Binder variants against a bacterial S23 ribosomal protein

Target, S23 ribosomal protein: MRCERLDVWKRSCRLSVEVYKNFAQCKDFGFKDQITRSSLSIASNIAEGLEKESDKEKVRFIEIARGSNAELITQTYIGIEIGYINKETGLAWIKELNEISRMLIGLKKNYA

Starting minibinder: SKESRQLVKSINEAHSGLAELLEYILDNGIYGNAEIRRLIKRYQALYSEFYQYGSKIQKRTGTLEFTKKQAAFLKRVLKKIGKTHKKLKKAIQ

Predicted structure:
Amino acid sequence: MRCERLDVWKRSCRLSVEVYKNFAQCKDFGFKDQITRSSLSIASNIAEGLEKESDKEKVRFIEIARGSNAELITQTYIGIEIGYINKETGLAWIKELNEISRMLIGLKKNYA
Amino acid sequence: SKESRQLVKSINEAHSGLAELLEYILDNGIYGNAEIRRLIKRYQALYSEFYQYGSKIQKRTGTLEFTKKQAAFLKRVLKKIGKTHKKLKKAIQ
Repeated sequence: MRCERLDVWKRSCRLSVEVYKNFAQCKDFGFKDQITRSSLSIASNIAEGLEKESDKEKVRFIEIARGSNAELITQTYIGIEIGYINKETGLAWIKELNEISRMLIGLKKNYA
Repeated sequence: SKESRQLVKSINEAHSGLAELLEYILDNGIYGNAEIRRLIKRYQALYSEFYQYGSKIQKRTGTLEFTKKQAAFLKRVLKKIGKTHKKLKKAIQ
């Protein structure tokens, strides 16, 4: 499968697992739902985009993944501020998300 | 209430279960199966349905206490989550 060979997909999946584990006991249902959904959405849209036949559709799904990546960055900053995410952990997530963002830009160019 | 606490415990267990399955799938390189991807999407959608329903109640009341009718709805969602979890476990064997 094409997505399984991509470092950007693998790293997005691993980050999603970390986000889920961090929020296992969180009682704020709204925040918990939003941040876990955003995290999994990155990997899911990469995988779905790569299954599309047209390059235009592949790009569209990569752009959706980039949107989820940006959303997760903002949610992570908020989570640090309100005490749901340890600062060191959250800054590591943001660093990883910035790297994933750059990889998504590169992936998109393969189909532009 | 005891019922409300049990519902919260159950969804937290489902949450942890999904995280463990995702980690297993990633570690073993089996995400390429389209059925597994479909089941993960289904699992996440049901999980979100529980949390979205619960968050509306939490926002309105400030607590995670559910009426009998609300609890019945959430139990039905949890039952669907359990079925999807079993299907996903079979698919990854």

All structures and changes in binding described here come from a computational model that assesses predicted interfaces, not from measurements.

1. E23D/Y31R is predicted to be harmless, with no gain over the starting design. In the binder's first helix, the shorter D23 keeps the salt bridges to target R14 and K21 but no longer rests against V17. In the following loop, R31 gives up the tyrosine's packing against target W9 and brings a positive charge near target R5. New packing elsewhere, including binder H15 on target T36, may offset these losses. The starting design is retained.

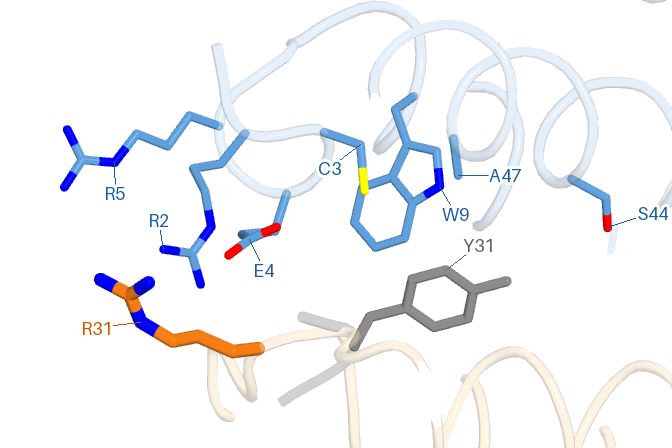
Y31R near target R5 and W9, with the old side chain in gray, the new one in orange and target residues in blue. Throughout, dashed lines are the polar contacts of just the one model drawn; the discussion ignores those that don't recur across predictions.

2. Y31L leaves predicted binding about the same and is not kept. Leucine lies against target W9 as tyrosine does, which suggests that this loop contact needs no aromatic ring.

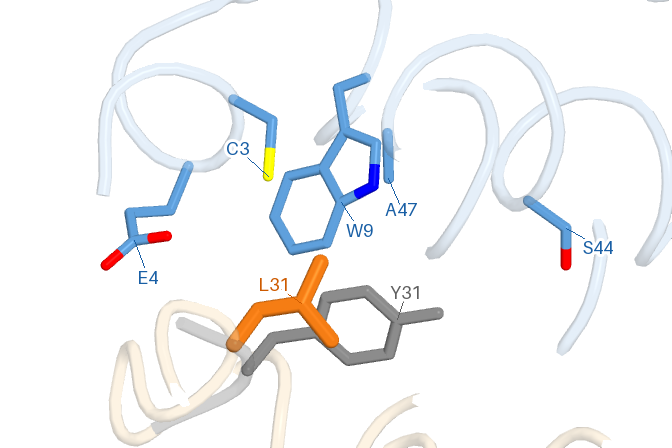
Y31L with target C3, E4 and W9.

3. Y31F/Y51R is strongly disfavored by the calculation. F31 preserves the contact with target W9. In the binder's second helix, Y51 lies against target F29, K32 and D33 and hydrogen-bonds to K32. Arginine keeps those neighbors but trades the bond for a positive charge beside the lysine, and binder Q52 loses its bond to target D33. Repulsion is a plausible cause, although this mutant alone cannot separate the two replacements.

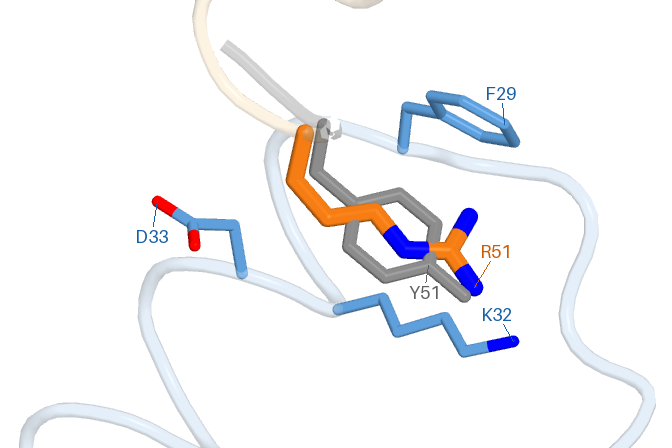
Y51R with target F29, K32 and D33.

4. K41R/L64V is level with the starting design by the score and is set aside. Either basic side chain at binder position 41 only grazes the target near E48. The smaller valine at loop position 64 still reaches target F29, and binder F50 loses its contact with that ring at no apparent net cost.

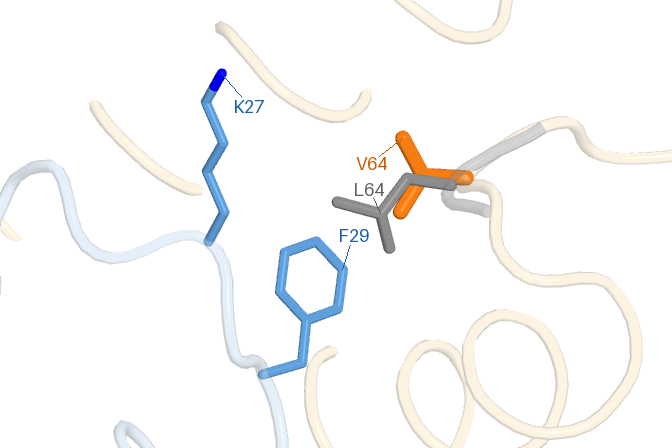
L64V with target K27 and F29.

5. F50G is predicted to bind worse. Glycine removes a side chain that packs against target F29. Since that contact also disappears in mutant 4 without a penalty, its loss is probably not the whole explanation. Glycine is a poor helix former and may loosen this part of the binder's second helix.

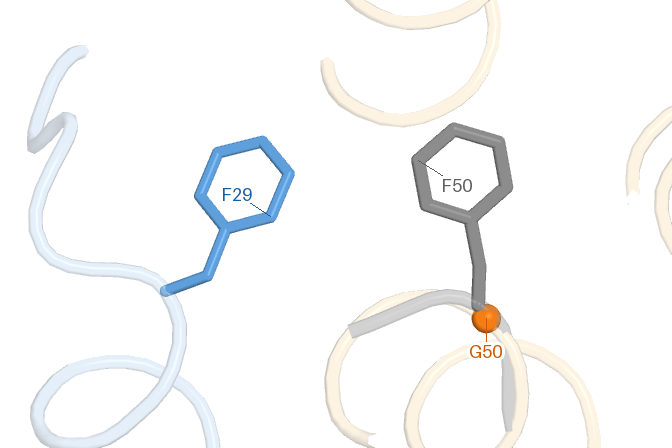
F50G beside target F29.

6. Y31F alone is neutral in the calculation, so the starting design stays. The ring still meets target W9, and the hydroxyl appears dispensable. This points to Y51R as the damaging replacement in mutant 3.

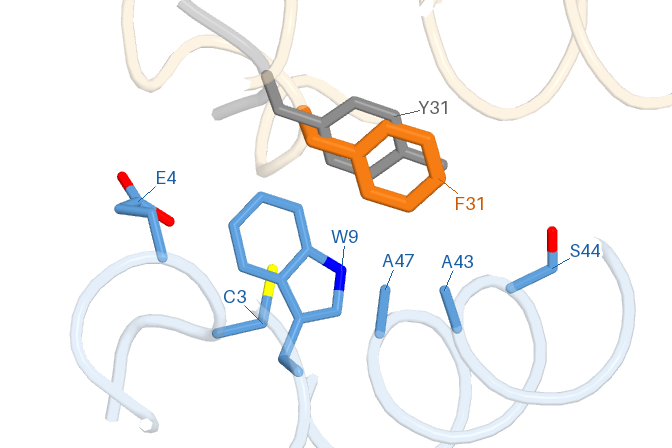
Y31F with target E4, W9 and A47.

7. Y47D/Q52D is favored by the calculation and becomes the best design so far. The local contacts do not explain why: D47 retains little of the tyrosine's packing against target Y20, and D52 exchanges a hydrogen bond to target D33 for a like charge beside it. Elsewhere, binder V8 gains target F29, binder H15 trades target A24 for T36, and binder E23 loses its bridge to target R14. The binder may settle differently, but neither replacement can be credited from this pair alone.

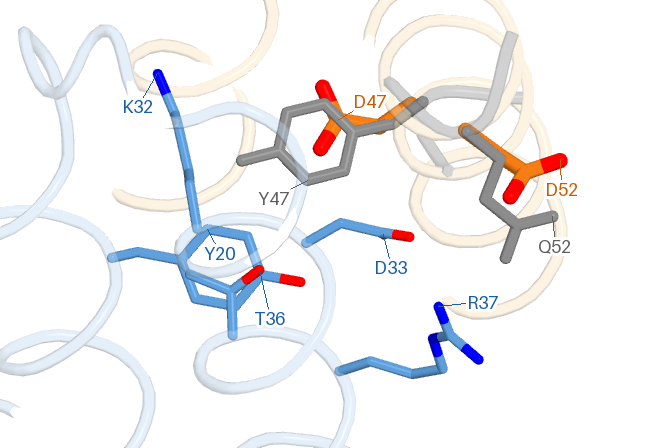
Y47D/Q52D with target Y20, D33 and R37.

8. With L26E, predicted binding is essentially that of the best design so far, and leucine is retained. Glutamate preserves the first helix's packing against target W9, C13 and R14 and adds a salt bridge to R14. The cost of partly burying a charge may cancel the benefit of that pairing.

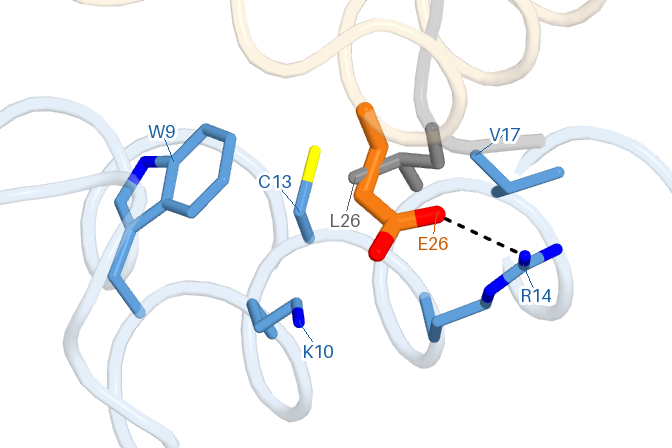
L26E with target W9, C13 and R14.

9. S48K is predicted to be very harmful. The small serine in the binder's second helix hydrogen-bonds to target D33. Lysine loses that bond and lies against target R37, placing two positive charges together. A new salt bridge from binder D52 to the same arginine does not compensate. The site appears to suit a short hydrogen-bonding side chain better than a long basic one.

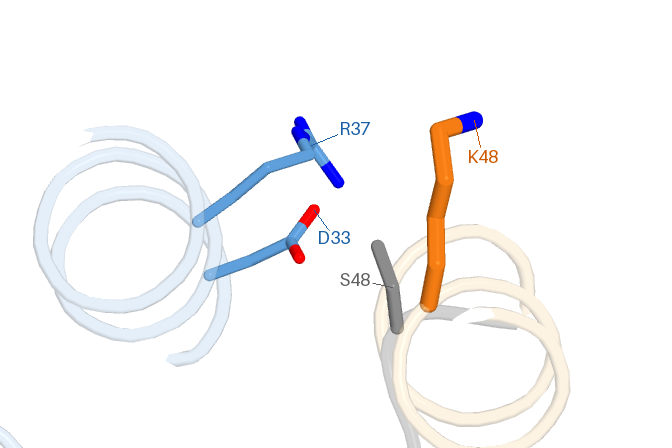
S48K with target D33 and R37.

10. I40A/L64D is inferior by the score. Alanine removes a marginal contact with target L40, while aspartate largely withdraws from target F29, which also loses binder F50. A carboxylate is a poor substitute for leucine against a hydrophobic ring, so L64D is a reasonable suspect, but a contribution from I40A cannot be excluded.

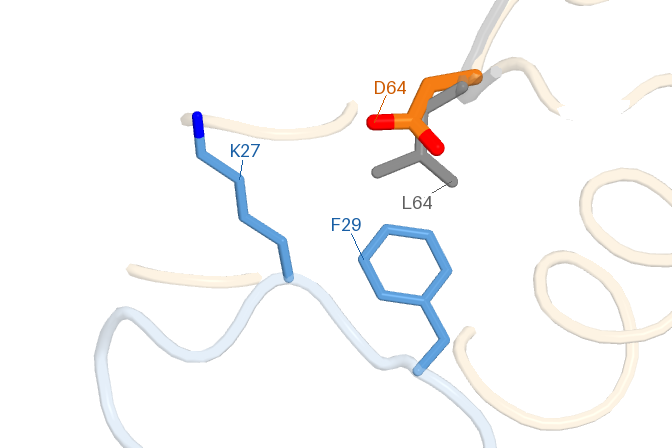
L64D with target K27 and F29.

11. A45K/T67N makes no appreciable difference to the prediction and is not carried forward. Neither binder position, one in the second helix and one in a loop, holds a steady contact with the target before or after replacement, which probably explains the tolerance.

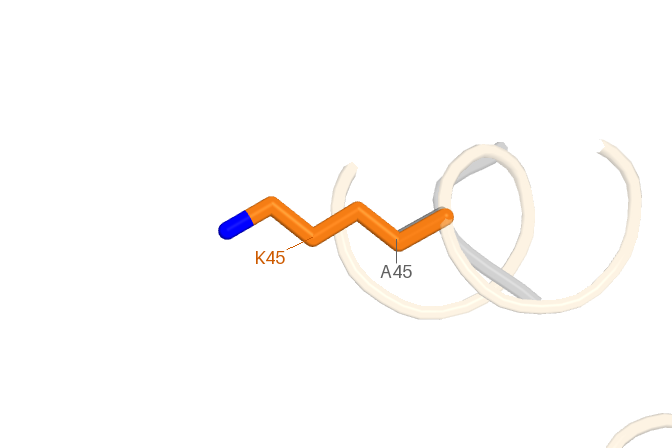
A45K, with no target residue close enough to be drawn.

12. V8A/L64P is predicted to bind far worse. The model cannot place this mutant reliably on the target, so its contacts cannot be read. In the best design so far, binder V8 and L64 both touch target F29. Shortening one and constraining the backbone at the other may disrupt the packing around that ring, though their separate effects are unknown.

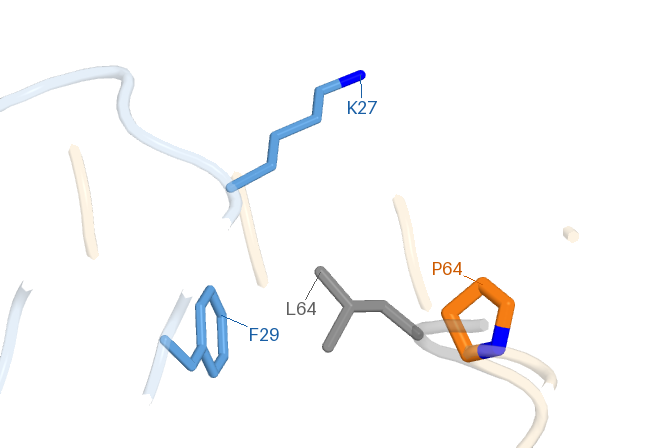
L64P laid onto the earlier design's pose, with target K27 and F29.

13. S48T/Y51E is heavily disfavored by the calculation. Threonine keeps the hydrogen bond to target D33. Binder E51 forms a salt bridge with target K32 but also puts a negative charge near D33. S48T is not tested alone, so the blame is uncertain. Together with Y51R, however, the result suggests that the target's adjacent K32 and D33 suit a neutral aromatic partner, since either charge meets a like charge there.

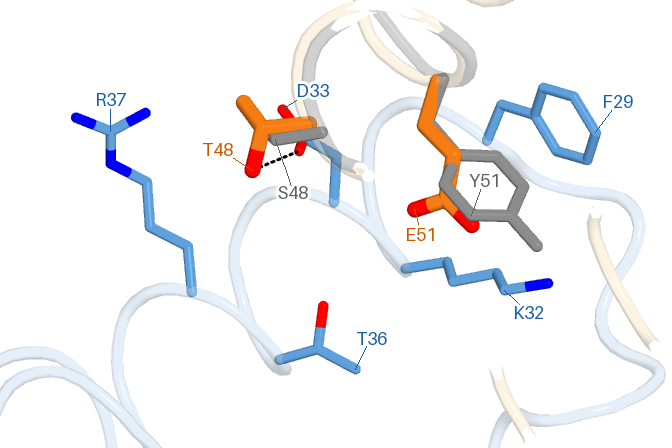
S48T/Y51E with target F29, K32, D33 and R37.

14. L22D is far inferior by the score, and no dependable bound arrangement emerges. The original leucine only brushes target V17 and L40, so lost contacts hardly account for the size of the effect. Aspartate may be costly to bury beside these hydrophobic residues, or it may destabilize the binder's first helix.

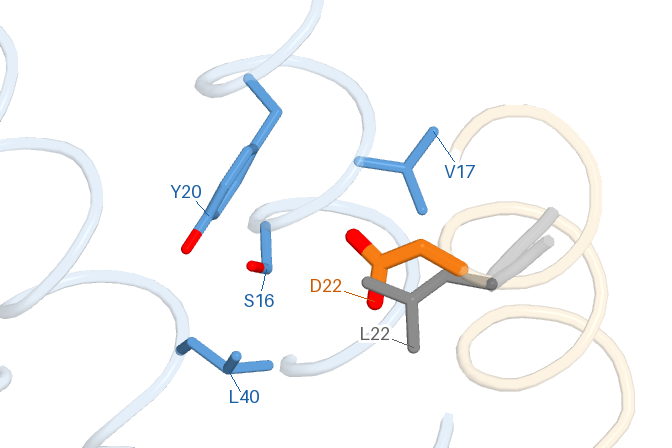
L22D laid onto the earlier design's pose, with target V17, Y20 and L40.

15. D52A is predicted to be neither helpful nor harmful, and D52 stays. Alanine removes the negative charge beside target D33 and makes almost no contact in its place. Relieving that apparent repulsion seems insufficient to improve the interface.

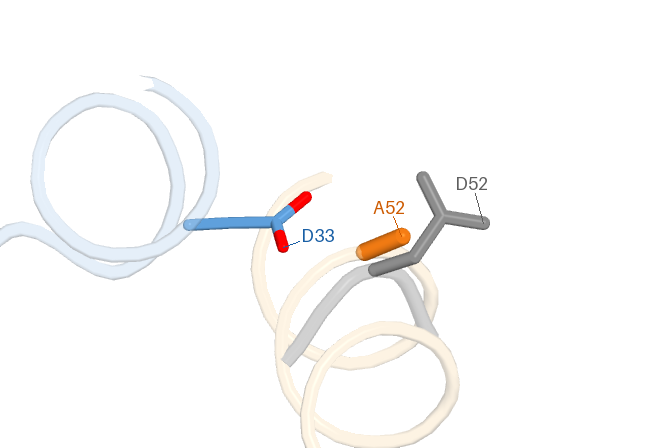
D52A beside target D33.

16. D52Q is predicted to bind better and becomes the best design so far. Glutamine restores the hydrogen bond to target D33, while binder H15 regains target A24 and binder E23 regains its bridge to target R14. Since alanine brings no gain, the benefit probably comes from the bond more than from removing the charge. This design differs from the start only by Y47D, which identifies that replacement as the helpful part of mutant 7.

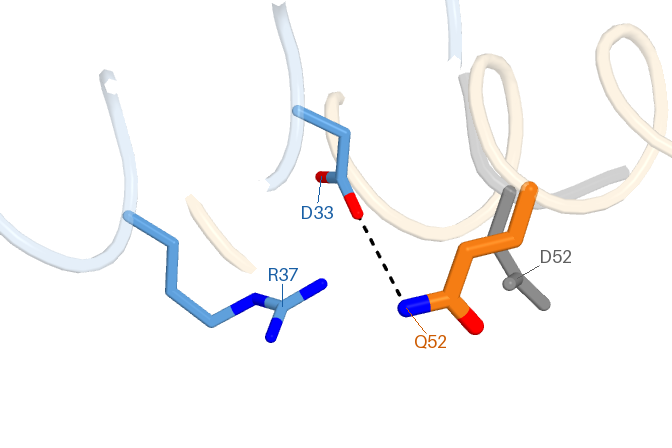
D52Q with target D33 and R37.

17. E23I/L26F comes out about even in the calculation and is not adopted. Isoleucine keeps the contact with target V17 but loses the salt bridges to R14 and K21, and binder D27 also loses its bridge to target R14. Phenylalanine covers target W9, C13 and V17. Hydrophobic packing may be making up for the lost charge pairs.

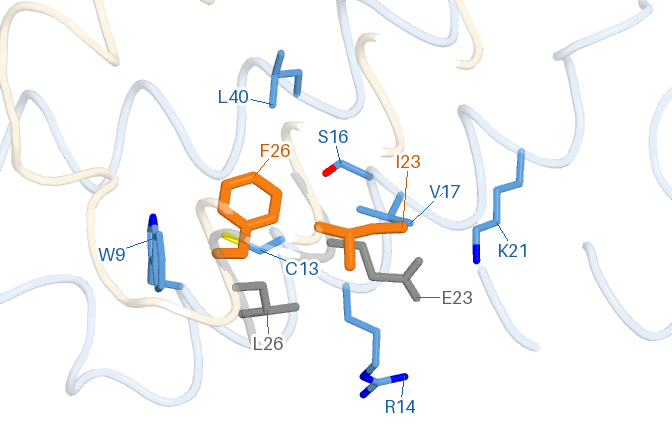
E23I/L26F with target W9, C13, R14, V17 and K21.

18. G32P is superior by the score and is carried forward. Glycine in this binder loop makes a backbone hydrogen bond to target E4, whereas proline nestles against target W9 and A47. Binder Y31 leaves target W9 and bonds to R2, binder I25 gains W9, and binder L22 gains target C13. Binder R37 loses its bridge to target E51. The added nonpolar packing, perhaps with a stiffer loop, appears to outweigh the lost polar contacts.

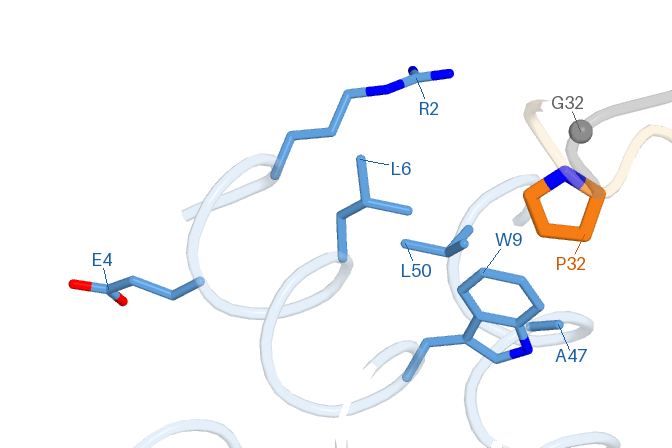
G32P with target E4, W9 and A47.

19. R37M is predicted to be harmless but brings no gain, so it is not kept. The binder's arginine lies along target A47, E48 and E51, forming a salt bridge with E48. Methionine instead touches target W9, S44 and A47, apparently an even exchange of charge pairing for nonpolar contact.

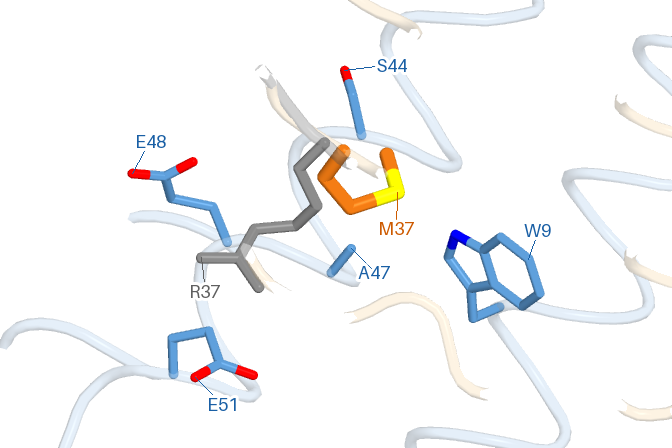
Binder R37M with target W9, S44, A47 and E48.

The best design overall is mutant 18, which carries G32P/Y47D relative to the start and is predicted to bind far better than it.

Final sequence: SKESRQLVKSINEAHSGLAELLEYILDNGIYPNAEIRRLIKRYQALDSEFYQYGSKIQKRTGTLEFTKKQAAFLKRVLKKIGKTHKKLKKAIQ

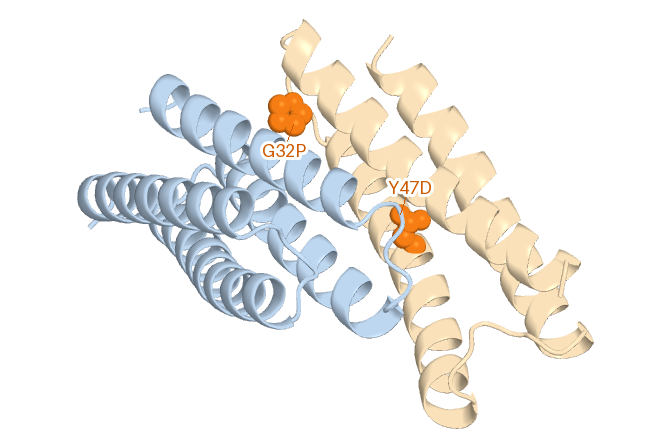
The final complex, with the target in pale blue, the binder in pale orange and the G32P/Y47D side chains as orange spheres.

The predictions favor a binder that surrounds target F29 with uncharged, mostly hydrophobic side chains, here V8, F50, Y51, S55 and L64, with valine also tolerated at 64. Next to that ring, target K32 and D33 are best met by neutral hydrogen-bonding partners: a small serine at binder position 48, tyrosine at 51 and glutamine at 52. Binder N12, H15 and Q58 add modelled hydrogen bonds in this region but are not varied.

Along target W9, C13 and V17, the calculation favors nonpolar packing, with leucine at binder position 22 and proline at 32. It also prefers aspartate to tyrosine at 47, for reasons the contacts leave unclear. Binder positions 23, 26, 31 and 37 accept varied chemistry in the backgrounds tested, and exchanging salt bridges for packing there changes little.

The replacements to avoid, by these predictions, are aspartate at binder position 22, lysine at 48, glycine at 50 and arginine at 51. Glutamate at 51 and aspartate or proline at 64 also look unfavorable, although that evidence comes only from paired replacements.